The target is peptide deformylase from a Chloroflexota bacterium: MTVHRIHPIDHPMLRRKASRIGRVTPDIRVFVEDMVETMVANHGVGLAAPQIGRPWRVIVLDADGESVAIINPEIVRQAGSVTAEEGCLSFPNWFGPVTRYQTVTVKGSNADGKEVRYRLRDLAARVVQHEIDHLDGIIFIDRLTDPSLLRFVDPRSPEAERLHVS

The starting binder is a nanobody, numbered sequentially along its chain: QVQLQESGGGLVQAGGSLRLSCAASGSIAKIILAGWYRQAPGKEREFVAAINNNGDTYYADSVKGRFTISRDNAKNTVYLQMNSLKPEDTAVYYCAVFELKPGFSIYWGQGTQVTVSS

The two are predicted to dock like this:
Amino acid sequence: MTVHRIHPIDHPMLRRKASRIGRVTPDIRVFVEDMVETMVANHGVGLAAPQIGRPWRVIVLDADGESVAIINPEIVRQAGSVTAEEGCLSFPNWFGPVTRYQTVTVKGSNADGKEVRYRLRDLAARVVQHEIDHLDGIIFIDRLTDPSLLRFVDPRSPEAERLHVS
Amino acid sequence: QVQLQESGGGLVQAGGSLRLSCAASGSIAKIILAGWYRQAPGKEREFVAAINNNGDTYYADSVKGRFTISRDNAKNTVYLQMNSLKPEDTAVYYCAVFELKPGFSIYWGQGTQVTVSS
């Protein structure tokens, strides 16, 4: 029910390794709801818990208009390679090319504490890799193919409408 | 450790000009992007302008055509020429330097006050 302030990209929380969740408590479920609300309010396609101040291994992503939460996410298979523009809600309007696996299989738990396993491709695969990096203190800028290609994109421009922000 | 020294702020009448400088010193690996942000009282820090090591420049909509960013790589210094200043430009201006190392780092200056009187 609460939209949280998103930490800027240089906030120390984004350089910490996040902690695993042992048991999915009611407090964690509420926080997952808050993460989804925060992602949606900011028009993002992904969000990691450290971005809103919790050093927990929790991510959310938008999968074709449906919000998905993954607790203790772990990539267990990957294939292919795609280079595309990435941006981050913690660094508004800056984008650069990042190479990711085209497909991944991710396991973890959902907000009800049940084990889940997702096979993701293309945008969803990119987003989940981006969000898992946040849990390990890695930001997309660390993975740029060429750091000089980091560029500002005017939020009112047509190009901004075609870009996805995690 | 990178240290940033801003200079050139001050009080100016609307329509006037100022030139800000930001000199980087200390243990500098490689600056890949440098720029300016500003913060007015009671507002969030906002982007103003940036320049990368290819010489590409970027500007916030509110300053396009009035502000020009440039750099002198030999001096590790970035400049912001601010023309046609408006009272709305009143803020503390912060230099930001983006450094590539093992990991990515942003360094901030302490800020320089720009006050534009009407």

All structures and outcomes here are computed rather than measured, so real binding may differ.

The binder is first altered by I32V and I106N, and its predicted grip loosens. Val32 in CDR1 still rests on the target's Pro147, and Asn106 in CDR3 still meets the target's Asp10. Both changes remove hydrophobic surface, which may matter, but their effects cannot be separated. The starting design remains the parent.

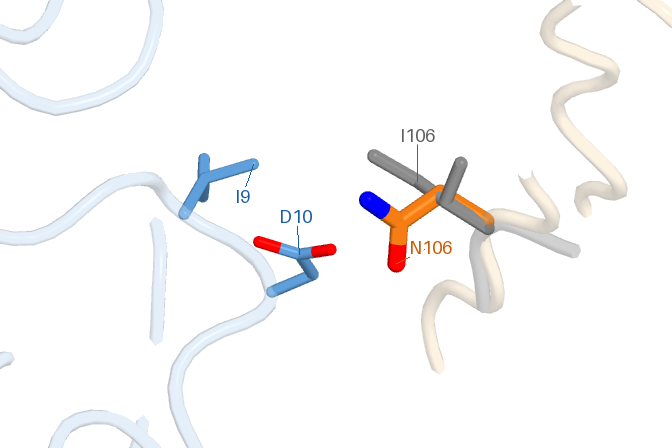
I106N, with the old side chain in gray, the new one in orange, and target Ile9 and Asp10 in blue. Only one of the repeated predictions is pictured each time, with dashes for its possible hydrogen bonds; the text follows the consensus of the predictions, so the two can differ.

The model estimates that N54E diminishes binding. Asn54 in CDR2 hydrogen-bonds to the target's Ser148, whereas glutamate only grazes it. The binder's Asn52 also loses its bond to that serine's backbone, so the change seems to unsettle a small polar network.

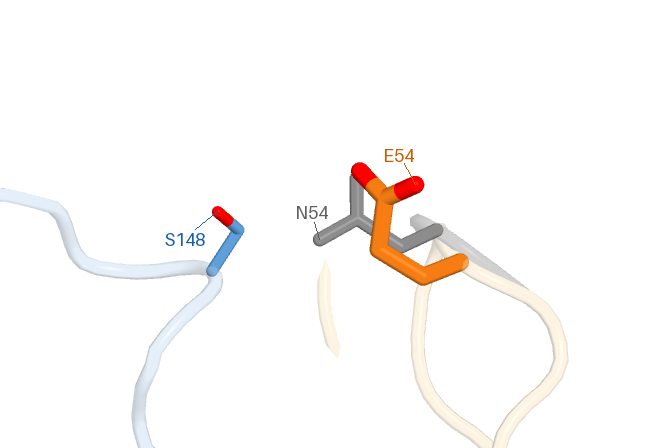
N54E beside target Ser148.

With Y58F in place, the binder is predicted to roughly match the parent. Either ring at this CDR2 position lies against the target's Trp94, Arg151 and Phe152, suggesting that the hydroxyl adds little. Some contacts shift elsewhere, and the change is not kept.

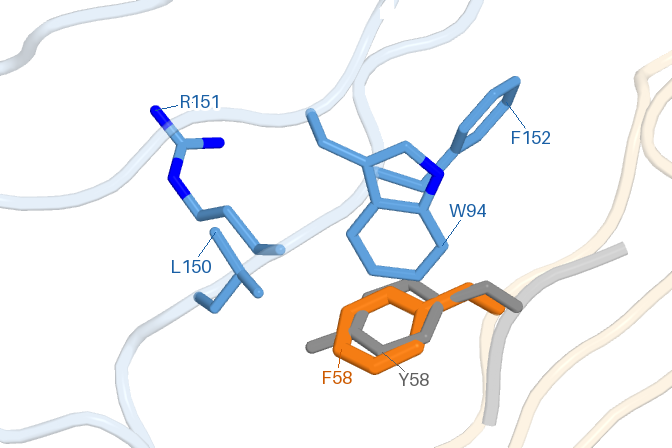
Y58F among target Trp94, Leu150, Arg151 and Phe152.

With S105R, the computed affinity rises, and this mutant becomes the parent. Neither side chain at this CDR3 position holds a steady contact, so the benefit looks indirect. The binder's Phe98 now reaches target Trp94, its Phe104 reaches target Ile9, and its Asp61 gains a backbone hydrogen bond with target Asp154, although Phe104 loses one with target Arg15.

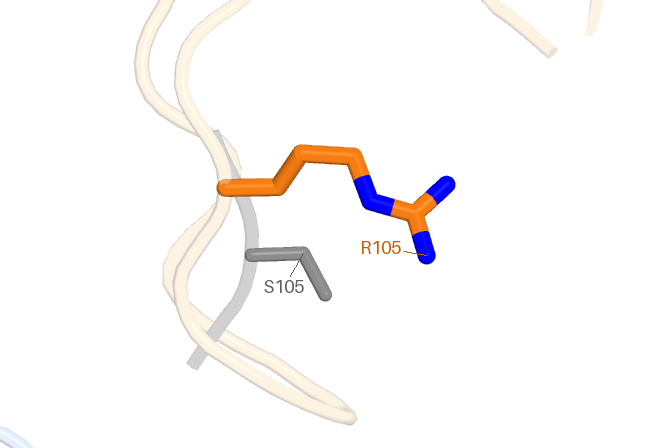
S105R, with no target residue near enough to draw.

For F98L, the model returns impaired binding. Phe98 in CDR3 sits against the target's Phe91 and Trp94, while leucine merely brushes the target's Leu150. The binder's Phe104 also parts from Phe91. Leucine is probably too small to hold this aromatic cluster together.

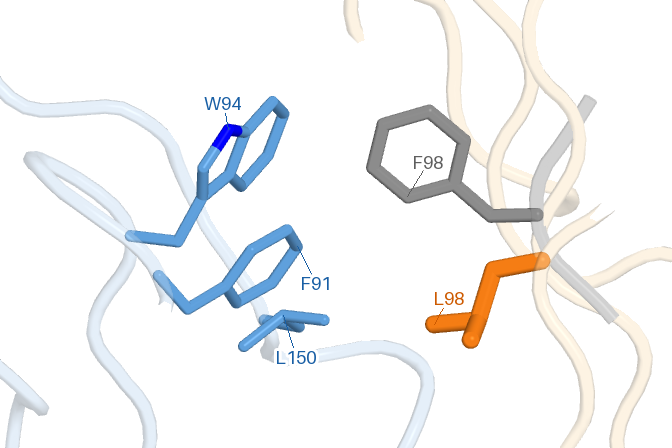
F98L with target Phe91, Trp94 and Leu150.

Y58F is made again, now alongside Arg105, and the modelled grip tightens. The ring keeps its contacts with the target's Arg151 and Phe152, and the binder's Asp61 settles against target Asp154. The contacts do not really explain why the change helps only in this background. Phe58 is carried forward.

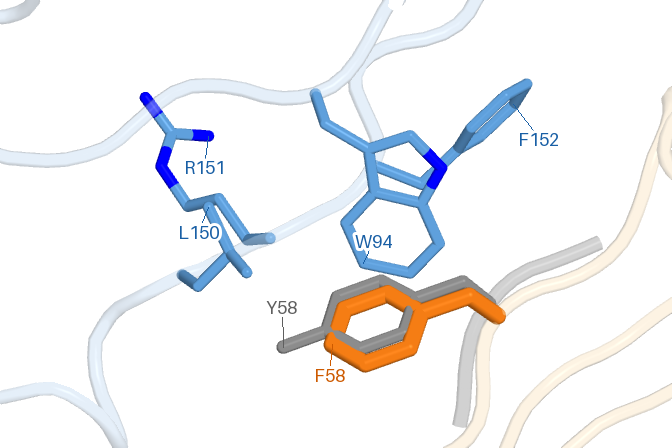
Y58F near target Trp94, Leu150, Arg151 and Phe152.

By the model's estimate, F104Y greatly diminishes binding. Phe104 in CDR3 occupies a hydrophobic patch formed by the target's Ile9, Phe91, Ile139 and Ile141. Tyrosine keeps the isoleucines but loses Phe91, and its hydroxyl is presumably costly to accommodate in such nonpolar surroundings.

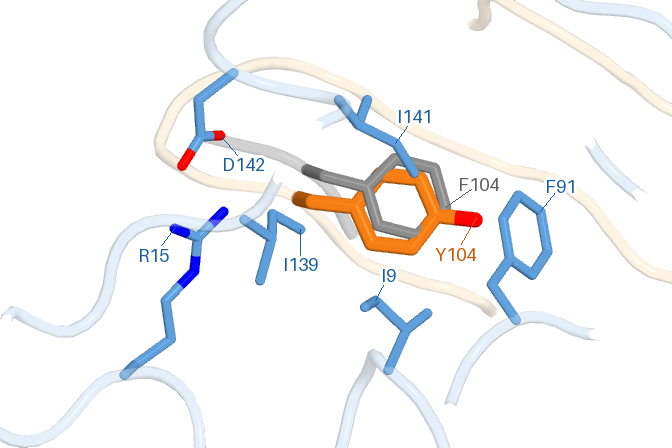
F104Y among target Ile9, Phe91, Ile139 and Ile141.

Carrying F58S, the binder is expected to fall far short of the parent. Phe58 lies against the target's Arg151 and Phe152, and with serine the model cannot place the binder reliably. Losing the ring's broad packing surface is the likely cause.

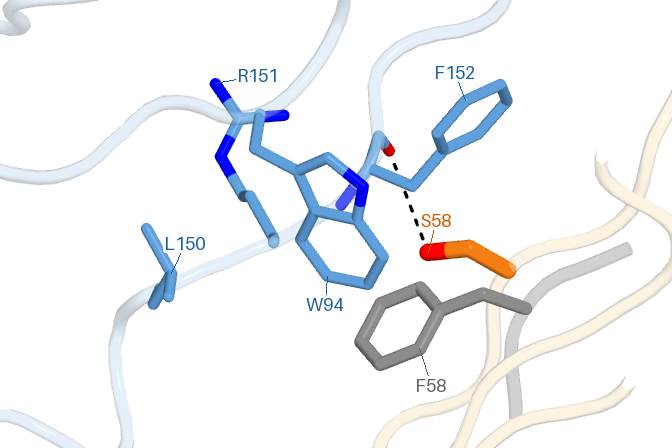
F58S with target Trp94, Leu150, Arg151 and Phe152.

With E99R and P102K together, predicted affinity rises, and both pass into the parent. Neither CDR3 position touches the target steadily, before or after, and the binder's Ala50 and Ile106 actually lose contact with target Trp94 and Asp10, respectively. Added positive charge or an altered loop shape might help, but the contacts offer no explanation, and neither change can be credited alone.

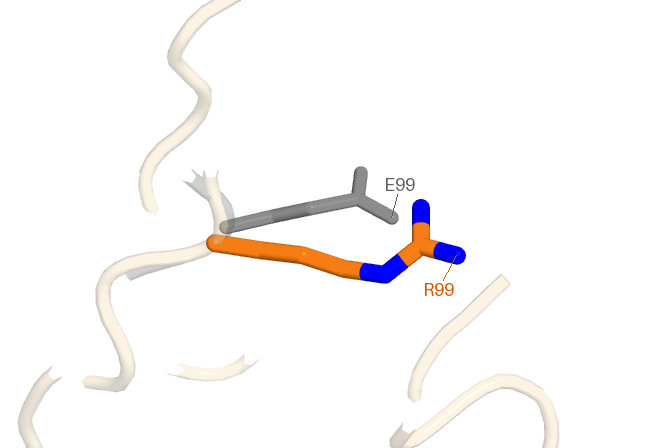
E99R, with no target residue within drawing distance.

The prediction for F98Y is severely impaired binding. Phe98 now touches the target's Phe91, Trp94 and Leu150, of which tyrosine retains only Phe91. The binder's Ala50 and Ile106 recover their contacts without making up the loss. The site seems to suit a ring with no polar tip.

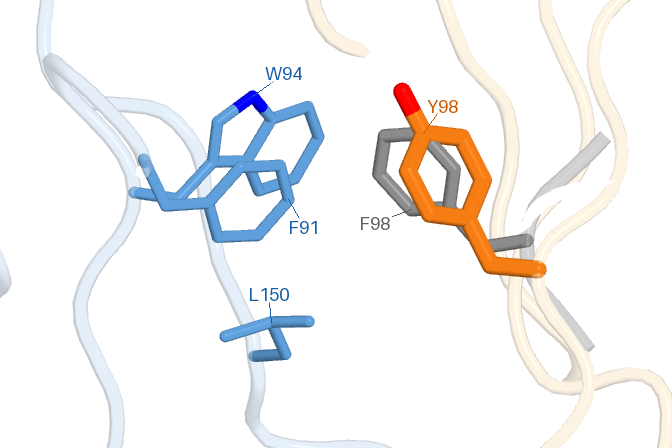
F98Y beside target Phe91, Trp94 and Leu150.

Altering the binder by Y59Q and L100E loosens its computed grip. Position 59 in CDR2 only skims the target's Phe152 with either side chain. Leu100 in CDR3 rests on the target's Pro147, which glutamate hardly reaches. That lost nonpolar contact is a plausible cause, though neither change is tested alone.

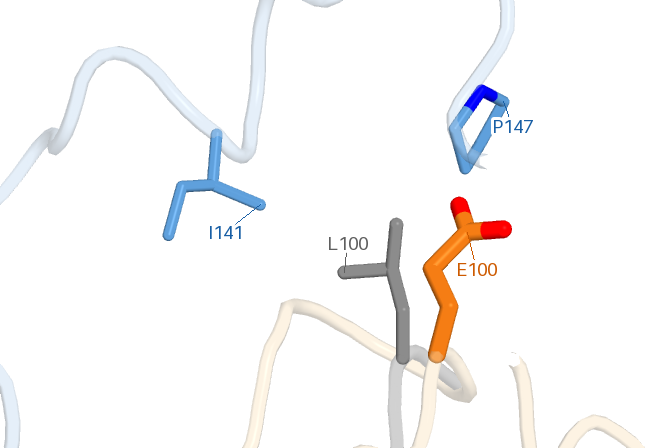
L100E near target Ile141 and Pro147.

The model estimates that N54Q with F104E sharply diminishes binding, and it finds no dependable arrangement for the complex. In the parent, Asn54 only grazes target Ser148, while Phe104 fills the hydrophobic patch. A carboxylate should be unwelcome there, although a contribution from Gln54 cannot be excluded.

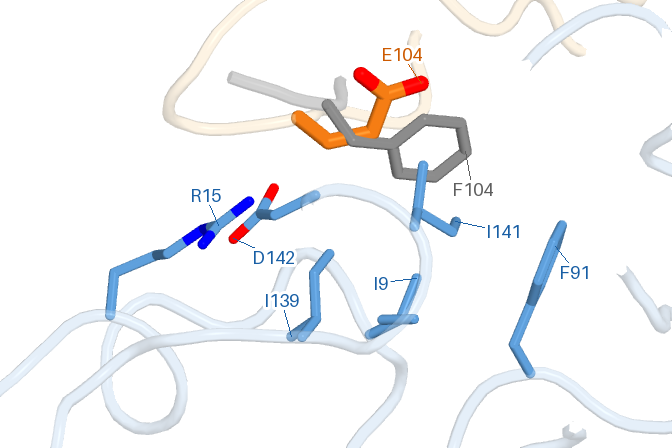
F104E among target Ile9, Phe91, Ile139 and Ile141.

With F104Q alone, the mutant is predicted to underperform the parent by a wide margin. The ring that met the target's Ile9, Phe91, Ile139 and Ile141 is gone, and the binder's placement is again uncertain. Even an uncharged polar side chain appears unsuited to this patch.

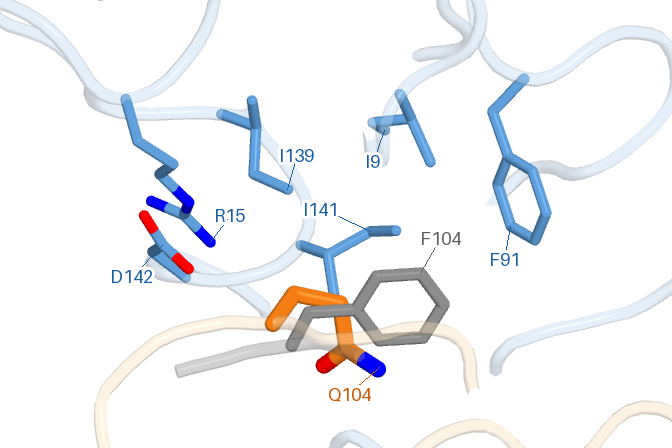
F104Q with target Ile9, Phe91, Ile139 and Ile141.

When F98L is repeated on the current parent, modelled affinity falls. Leucine trades the ring's packing against target Phe91, Trp94 and Leu150 for glancing contacts with target Ile141 and Leu150. The binder's Phe104 once more loses Phe91, suggesting that the two CDR3 rings support each other.

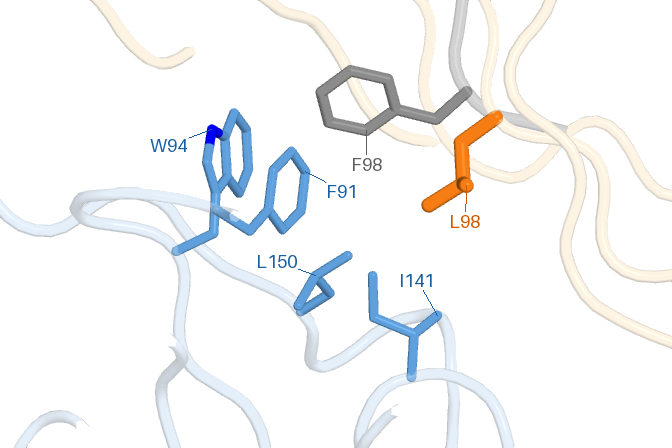
F98L among target Phe91, Trp94, Ile141 and Leu150.

For G103K, the model reports improved binding, and the change is kept. Gly103 in CDR3 scarcely meets the target's Arg15 and Asp142, whereas lysine lies against Arg15. The binder's Asp61 also gains packing with target Arg156. Lysine brings like charges close, but the added contact apparently outweighs the repulsion.

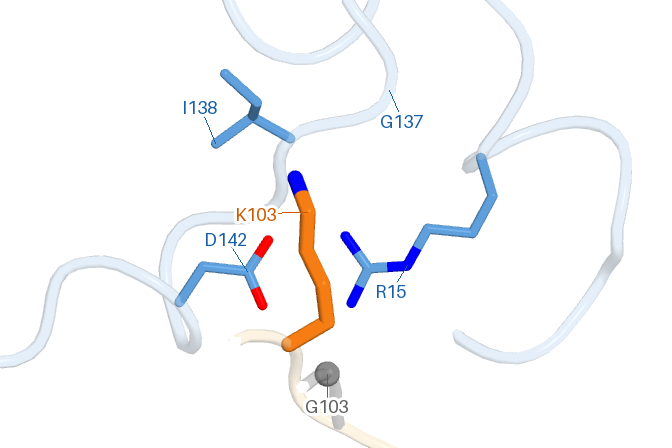
G103K near target Arg15, Gly137, Ile138 and Asp142.

The binder is altered by F98Y and F104L, and its predicted grip loosens greatly. Tyr98 again gives up the target's Trp94 and Leu150. Leu104 preserves the backbone hydrogen bonds with target Arg15 and Asp142 and the packing against Ile139 and Ile141, but loses Phe91. Since F98Y is very damaging by itself in an earlier parent, leucine's share is unknown.

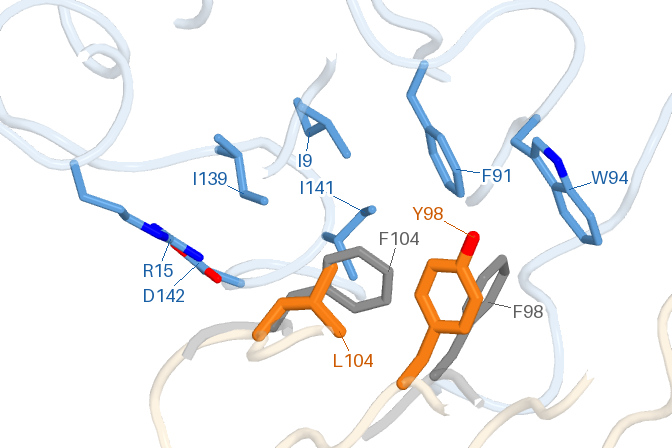
F104L and F98Y with target Phe91, Trp94, Ile139 and Ile141.

F58N is estimated to diminish binding greatly. Asparagine still touches the target's Phe152 and even hydrogen-bonds to its backbone, but it loses target Arg151. The binder's Asp61 also loses its salt bridge to target Arg156. A new hydrogen bond seems a poor exchange for the ring.

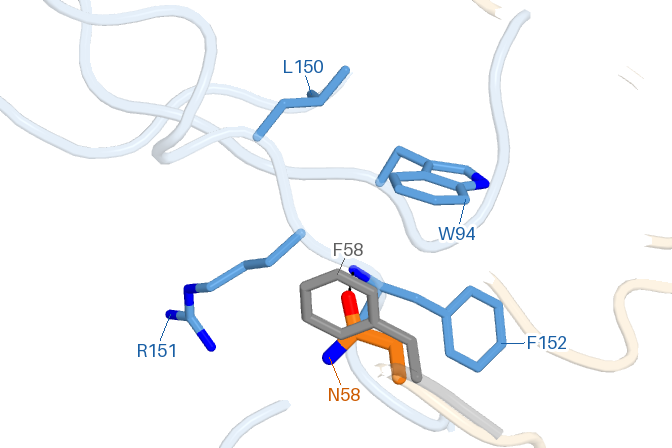
F58N beside target Trp94, Leu150, Arg151 and Phe152.

With N52G in place, the binder is expected to underperform the parent. Asn52 in CDR2 hydrogen-bonds to the backbone of target Ser148, while glycine makes no lasting contact, and the binder's Phe98 slips off target Leu150. The asparagine probably steadies this part of the interface.

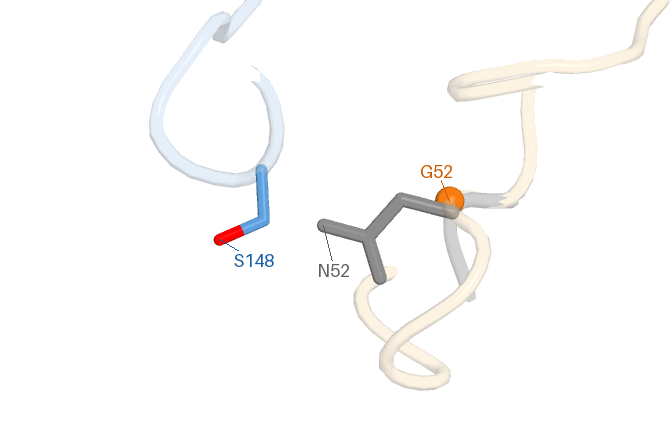
N52G beside target Ser148.

The best design carries Y58F, E99R, P102K, G103K and S105R, and is predicted to bind far better than the start, with a confidently modelled interface: QVQLQESGGGLVQAGGSLRLSCAASGSIAKIILAGWYRQAPGKEREFVAAINNNGDTFYADSVKGRFTISRDNAKNTVYLQMNSLKPEDTAVYYCAVFRLKKKFRIYWGQGTQVTVSS

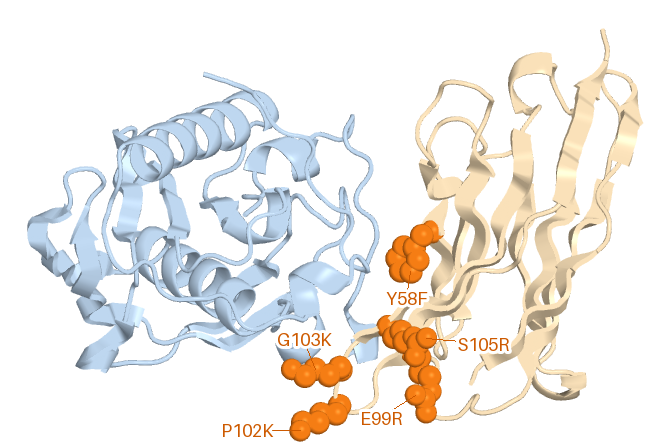
The whole final complex, with the target in pale blue, the binder in pale orange and the changed side chains as orange spheres.

Above all, the predictions favor phenylalanine at three binder positions: 104 against the target's Phe91, Ile139 and Ile141; 98 against its Phe91, Trp94 and Leu150; and 58 against its Arg151 and Phe152. They also favor keeping the binder's Asn52 and Asn54 near target Ser148 and, less certainly, nonpolar residues at 32 and 100 against target Pro147.

Further modelled contacts go untested. The binder's Leu33, Tyr37 and Phe47 meet target Trp94, its Asp61 pairs with target Arg156, and its Trp108 hydrogen-bonds to target Asp10.

Basic side chains are favored in CDR3 at 103, at 105, and at 99 and 102 taken together, although only Lys103 makes steady contact. The changes to avoid, on these predictions, are tyrosine or leucine at 98, tyrosine or other polar residues at 104, small polar residues at 58, glycine at 52 and glutamate at 54.